Interviewer: The target is an MPN domain-containing protein from Erythrobacteraceae, possibly just one domain of it: MADHLSPLIGVEAEDVAGHLIARFGTIARALEASPEALEVTLADFSTAATKICAARNLMKFAGNEKLVGCEVQPDDVGLHEHLRSKLNNPVEERMHAVFLDRANMYLSSETVARGSSSGLLLRIRHLVHRALDLGASKLLIAHNHPSGDCTPSQADRTSTEKFVEIAGALDLEIVDHLIVSTDGTFSLKQGRKL

The starting binder is a nanobody, numbered sequentially along its chain: EVQLVESGGGLVQAGGSLRLSCAASGSTFNPGEQRWYRQAPGKQRELVASIRTDGSTDYVDSVKGRFTISRDNAENTLYLQMNSLKPEDTAVYYCWDRGIWNRDTEYWGQGTQVTVSS

This is the structural model for those sequences.
């Protein structure tokens, strides 16, 4: 662990790793922490929080770059890496949308918080509006399960059915809905783990 | 390609029970709303029971309390438990499925015969 931080942090890497693990449990969880939480946790290490945030932002940009100019399919390794970088949140569920043209070519992507059931229609309306703005014909959606189990809930199935119904009425195809967890990735369209 | 295959039909005496199964063969398929229909000789096909994606169910009045629709999403199998069978339940029973995706696509099984003797 400290060996991976040493090129970025320098001689304090072991102490920084210890503080991150003590506060967040894993490095993966630490990378999802707010800049403010990292600054508090690493207050005794003058630039460590800044360097970790910069590394996180670089990985985020690199993840998006891997999809640019590419055809996207639900079982692509590049897509799964992209989804893991956007949905690695141990505390809350987030929803990620990948906007595609008619030829399955990547146009853009966006992560939104996955709120209560009362917010479902607002999320659908937002994503449909974004798809129309981008000229997207297709949408791939994903969310995470912080529990680590990618098995769909009944609410996941019901919300997906409604999303597919609404999008389809507007000629926007939902290509798949993927559930991402540490256990793996589940495809709601195929009804199985990938 | 997805095909629905019914099983569990047969001849049974009045008052008896049967359990019908409907399984998807071929590619994996994530079902949405699922239904059982039946068609008696010389009659139109009628809805018997339905189960929606949220798990809620509906039944035709003639089978309420006697028939139970259920499903196993892990095995992608739909069931119809038929108790207290009557001769008027004699029909070919069909499963029907409309997946979550492509709402214009409906899937039908080929049917299984249920015959209830008096």
């Amino acid at each position: 662990m400290a060996d991976h931080l040493s090129p970025l942090i320098g001689v304090e890497a072991e102490d920084v790793a210890g503080h991150l693990i003590a506060r967040f449990g894993t490095i993966a969880r630490a990378l999802e922490a707010s800049p403010e939480a990292l600054e508090v946790t690493l207050a005794d290490f003058s630039t460590a929080a800044t360097k970790i945030c910069a590394a996180r932002n670089l990985m985020k940009f690199a993840g998006n770059e891997k999809l640019v100019g590419c055809e996207v399919q639900p079982d692509d390794v590049g897509l799964h890496e992209h989804l893991r970088s956007k949905l690695n949140n141990p505390v809350e569920e987030r929803m990620h949308a990948v906007f595609l043209d008619r030829a399955n070519m990547y146009l853009s992507s966006e992560t939104v918080a996955r709120g209560s059931s009362s917010g479902l229609l607002l999320r659908i309306r937002h994503l449909v509006h974004r798809a129309l703005d981008l000229g997207a014909s297709k949408l791939l959606i994903a969310h995470n399960h912080p529990s680590g189990d990618c098995t769909p809930s009944q609410a996941d199935r019901t919300s997906t059915e409604k999303f597919v119904e609404i999008a389809g009425a507007l000629d926007l195809e939902i290509v798949d809905h993927l559930i991402v967890s540490t256990d793996g990735t589940f495809s709601l369209k195929q009804g199985r783990k990938l | 390609e997805v095909q629905l295959v019914e099983s569990g039909g047969g001849l049974v005496q009045a008052g008896g029970s049967l359990r019908l199964s409907c399984a998807a063969s071929g590619s994996t398929f994530n079902p949405g709303e699922q239904r059982w229909y039946r068609q008696a000789p010389g009659k139109q096909r009628e809805l018997v029971a339905s189960i929606r994606t949220d798990g809620s169910t509906d039944y035709v009045d003639s089978v309420k309390g006697r028939f139970t629709i259920s499903r196993d999403n892990a095995e992608n199998t739909l069931y119809l438990q038929m108790n207290s069978l009557k001769p008027e339940d004699t029909a070919v029973y069909y499963c029907w499925d409309r997946g979550i995706w492509n709402r214009d696509t409906e899937y039908w099984g080929q049917g299984t015969q249920v015959t209830v003797s008096s």

Where do they meet?

Designer: On the target's helical stretch from Q154 to G168, and the strands and loops around I174, D176 and L188 to G191. All three binder CDR loops take part. Every structure and outcome here is computed rather than measured.

Interviewer: The first round combines N30Q, T53K and I100L. Binder N30 hydrogen-bonds to target R157 and the L188 backbone, T53 hydrogen-bonds to E161, and I100 rests against T160, E161 and V164. Is this variant worth synthesizing for tighter binding?

Designer: No, it is predicted to bind worse. No reliable pose emerges, and any of the three swaps could be responsible.

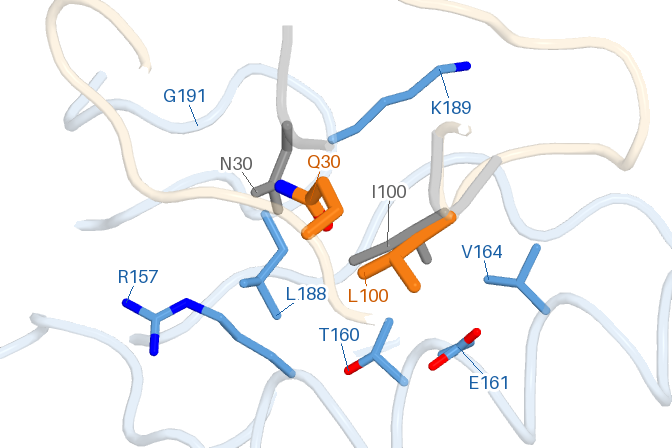
I100L and N30Q near R157, V164 and L188, with old side chains gray, new ones orange and target residues blue. Throughout, dashed lines are the polar contacts of just the one model drawn; the text follows the consensus of the predictions, so the two can differ.

Interviewer: Next come T53I, G55I and R103M. Binder T53 holds E161, G55 grazes Q154, and R103 lies against E165. Do they weaken binding?

Designer: Yes, in the prediction, with no dependable placement. Losing a hydroxyl and a positive charge beside target glutamates might contribute.

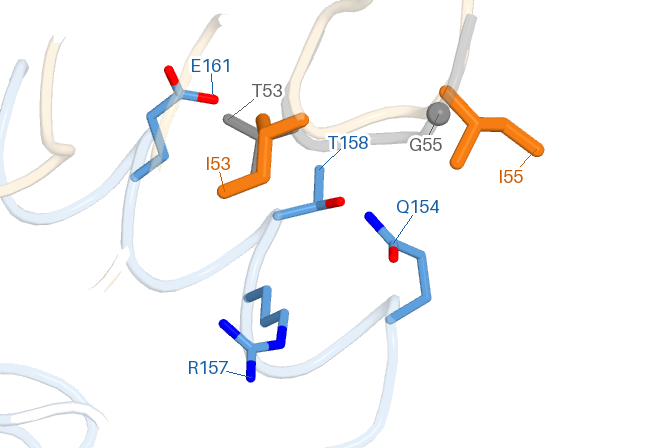
T53I and G55I near target Q154, R157 and E161.

Interviewer: In CDR3, W101 contacts target T160, V164, D176, L188 and K189, and hydrogen-bonds to the I174 backbone. How does W101Q fare?

Designer: Worse, as modelled, and its pose is uncertain. Glutamine can donate a hydrogen bond, but probably cannot replace the broad ring covering this partly hydrophobic patch.

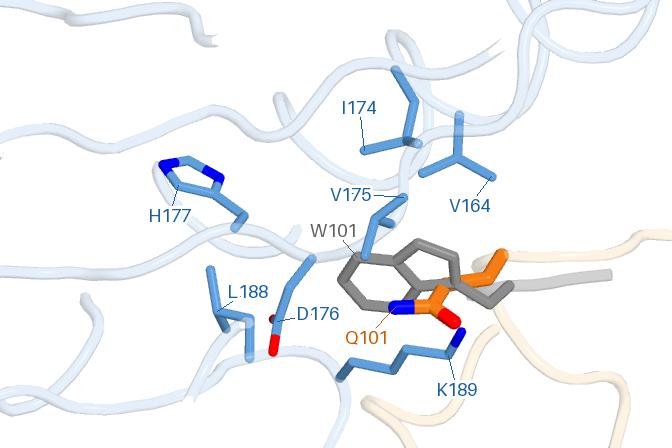
W101Q overlaid on the earlier pose, near target V164, I174 and L188.

Interviewer: Do T53K, D54W and R103N strengthen the hold? Binder D54 only brushes Q154 and T158, while T53 and R103 meet E161 and E165.

Designer: No, predicted binding gets weaker, without a convincing pose. Lysine could complement E161, but charge helps only if the side chain fits, and the swaps aren't separable here.

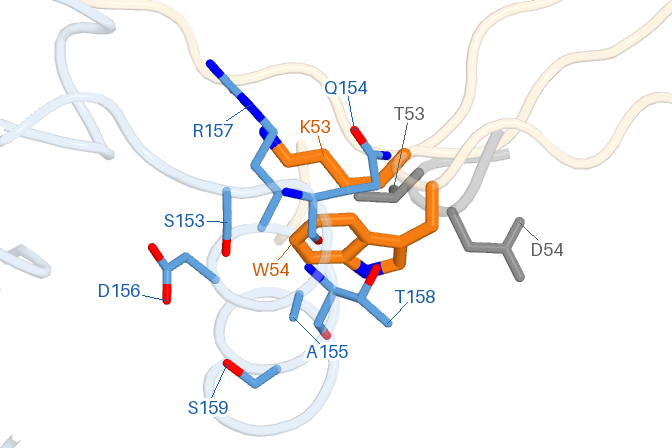
T53K and D54W overlaid on the earlier pose, near target Q154, R157 and T158.

Interviewer: What's your verdict on I100M with W101V, replacing both CDR3 residues that touch T160 and V164?

Designer: A predicted hindrance, with no trustworthy placement. Valine is hydrophobic but perhaps too small to stand in for tryptophan, though methionine may matter too.

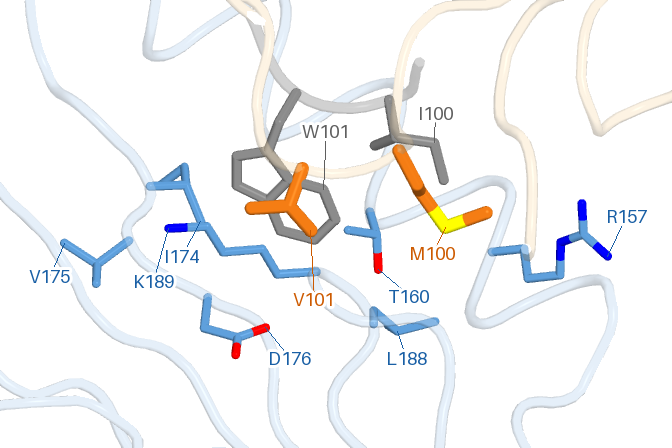
W101V and I100M near target T160, I174 and L188.

Interviewer: F29, in CDR1, makes only glancing contact with target Q190. Is F29L expected to increase affinity?

Designer: Yes, an increase is expected, and this becomes the best design so far. L29 has no persistent target contact. Binder P31 now meets R157, while N30 gives up its L188 contacts and bonds to R157 through its own backbone instead. I infer that the smaller residue lets the loop settle differently.

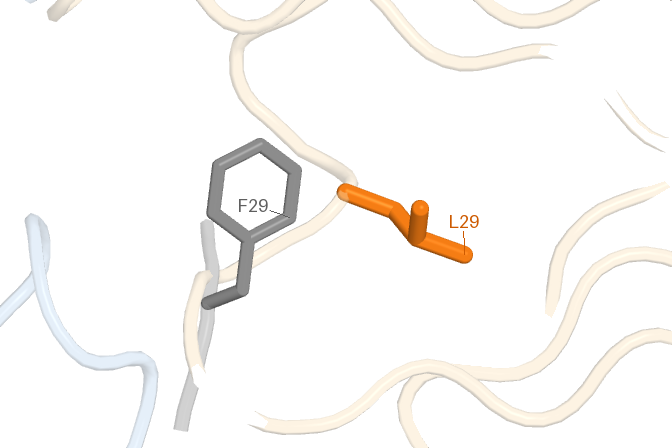
F29L, with the old binder overlaid on the new pose.

Interviewer: Keeping L29, is P31K with T53H worth making? P31 rests on R157. T53 touches R157 and hydrogen-bonds to E161 and, through its backbone, Q154.

Designer: No, it is predicted to bind far worse, and no clear pose forms. Lysine might repel R157, or histidine might crowd the helix.

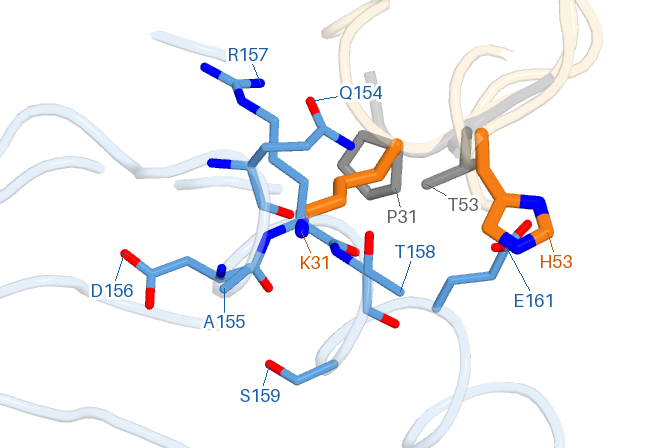
T53H and P31K overlaid on the earlier pose, near target Q154, R157 and E161.

Interviewer: Does P31Y alone, at that same R157 contact, weaken binding?

Designer: Yes, the computed loss is large, and the pose is unreliable. Aromatic rings can stack on arginine, but tyrosine may be too bulky here.

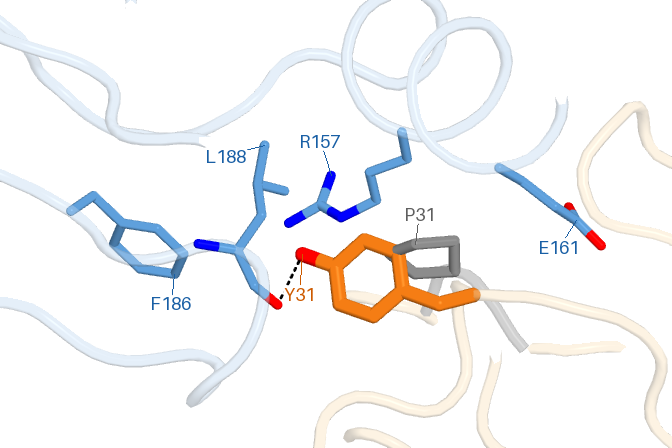
P31Y near target R157, F186 and L188.

Interviewer: How does N30R compare, given N30's backbone bond to R157?

Designer: It fares worse in the prediction. R30 only skims R157 and K189, although binder S27 gains a bond to the Q190 backbone and P31 reaches L188. A long, positive side chain probably sits poorly between two positive target residues.

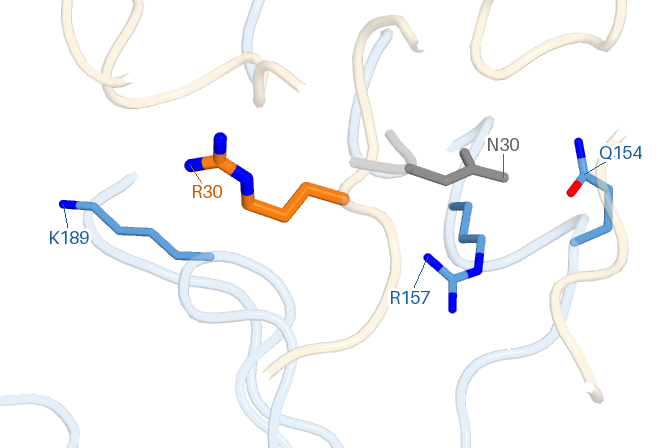
N30R near target Q154, R157 and K189.

Interviewer: Do T53Y, D54T and W101L strengthen binding? T53 bonds to Q154 and E161, D54 grazes Q154, and W101 covers the patch around V164, I174 and L188.

Designer: No, modelled binding gets much weaker, with no settled pose. That fits a need for tryptophan at 101, but the CDR2 swaps could also be costly.

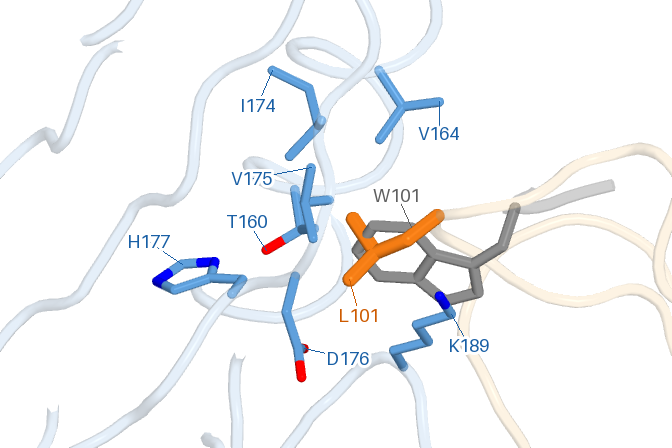
W101L near target V164, I174 and D176.

Interviewer: Are S27W, N30E and W101G a help or a hindrance? S27 lightly touches K189 and Q190, N30 bonds to R157, and W101 covers its patch.

Designer: A major hindrance, the prediction says, with no credible placement. Glycine removes the whole ring, a plausible cause that this combination cannot isolate.

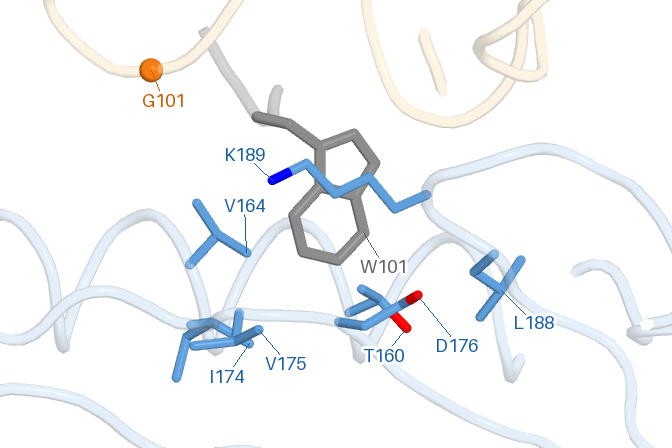
W101G overlaid on the earlier pose, near target V164, I174 and L188.

Interviewer: Should P31I with I100V raise affinity? P31 contacts R157, and I100 contacts T160, E161 and V164.

Designer: Yes, a rise is expected, so both carry forward. I31 spans R157, T160, E161 and L188, while V100 lies against E161, V164 and E165. Binder N30 exchanges its R157 bond for one to the L188 backbone, and framework N73 leaves R157. Isoleucine may fill the space between the helix and L188 as valine makes room, but neither earns the credit alone.

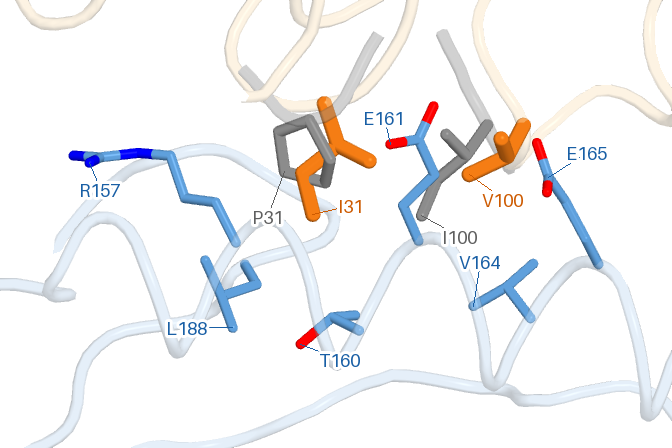
I100V and P31I near target R157, V164 and L188.

Interviewer: T53 now touches R157, T158 and E161, keeping its bonds to Q154 and E161. Is T53S worth synthesizing?

Designer: No, weaker binding is predicted. Serine preserves both hydrogen bonds but loses the packing. Although N30 regains its R157 bond, I31 loses T160, E161 and L188. Threonine's methyl group probably helps seat the binder against the helix.

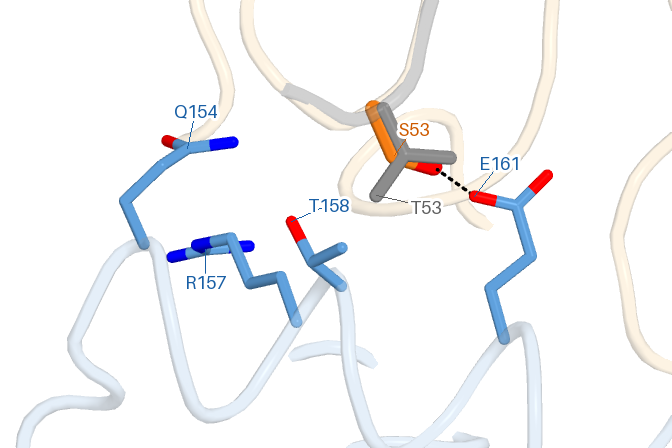
T53S near target Q154, R157, T158 and E161.

Interviewer: Do I31T, T53N and V100N weaken binding? I31 reaches from the helix to L188, T53 holds Q154 and E161, and V100 rests around V164.

Designer: Yes, severely in the prediction, leaving no reliable pose. All three become more polar, plausibly sacrificing nonpolar packing.

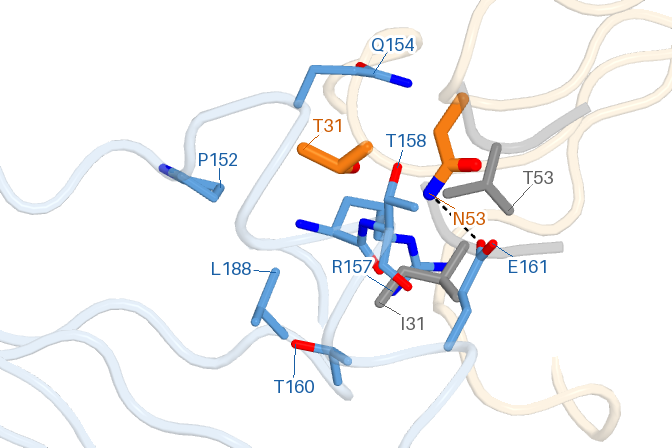
T53N and I31T near target R157, E161 and L188.

Interviewer: How do N30A, G99D and D104G fare against the best design so far? N30 bonds to the L188 backbone, G99 has no lasting target contact, and D104 sits near the similarly charged E165.

Designer: They are predicted to fare better, and all three stay. A30 just brushes R157, and neither D99 nor G104 keeps a target contact. Binder T28 gains G191, while T53 and V100 stop packing against E161. Removing repulsion from E165 could help, but the contacts don't explain what the other two swaps contribute.

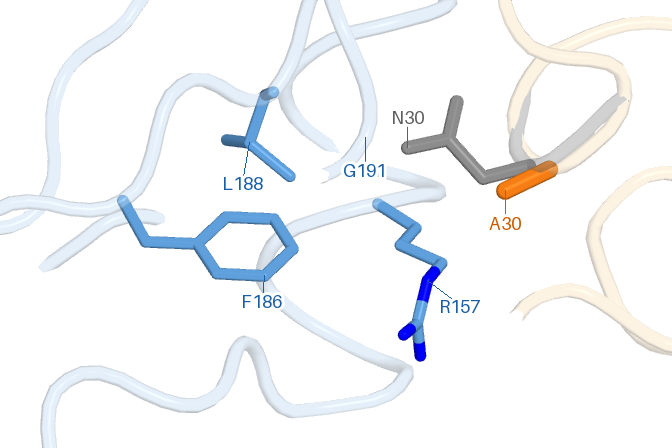
N30A near target R157, L188 and G191.

Interviewer: Which design is best overall?

Designer: The one carrying F29L, N30A, P31I, G99D, I100V and D104G: EVQLVESGGGLVQAGGSLRLSCAASGSTLAIGEQRWYRQAPGKQRELVASIRTDGSTDYVDSVKGRFTISRDNAENTLYLQMNSLKPEDTAVYYCWDRDVWNRGTEYWGQGTQVTVSS

It is predicted to bind far better than the start, with a confidently modelled interface.

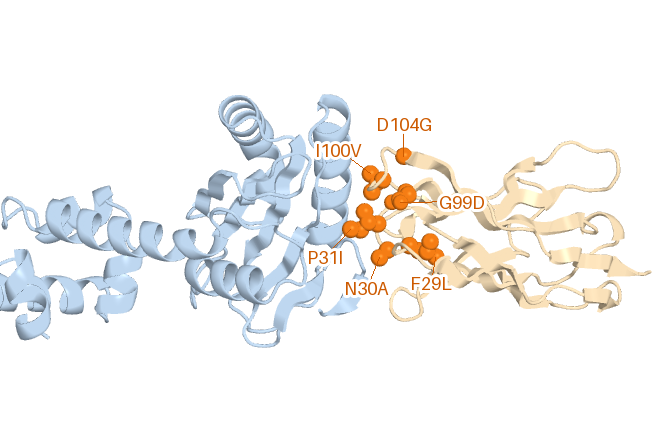
The final complex, with the target pale blue, the binder pale orange and changed side chains as orange spheres.

Interviewer: So what does this target want from a binder?

Designer: The predictions favor tryptophan at binder position 101, spread over the patch around target V164, I174 and L188. They favor threonine at 53, whose hydroxyl bonds to E161 while the residue packs against R157 and T158. Branched hydrophobic residues appear to suit 31 and 100, though that support comes from combined swaps.

Around this core, binder T28 meets Q190 and G191, and arginines at 98 and 103 form salt bridges with E165 and D171. Leucine is preferred to phenylalanine at 29, probably indirectly.

The predictions argue against replacing W101 or T53, against tyrosine at 31 and arginine at 30, and, more tentatively, against polar swaps at 31 and 100 or an acidic side chain close to target E165.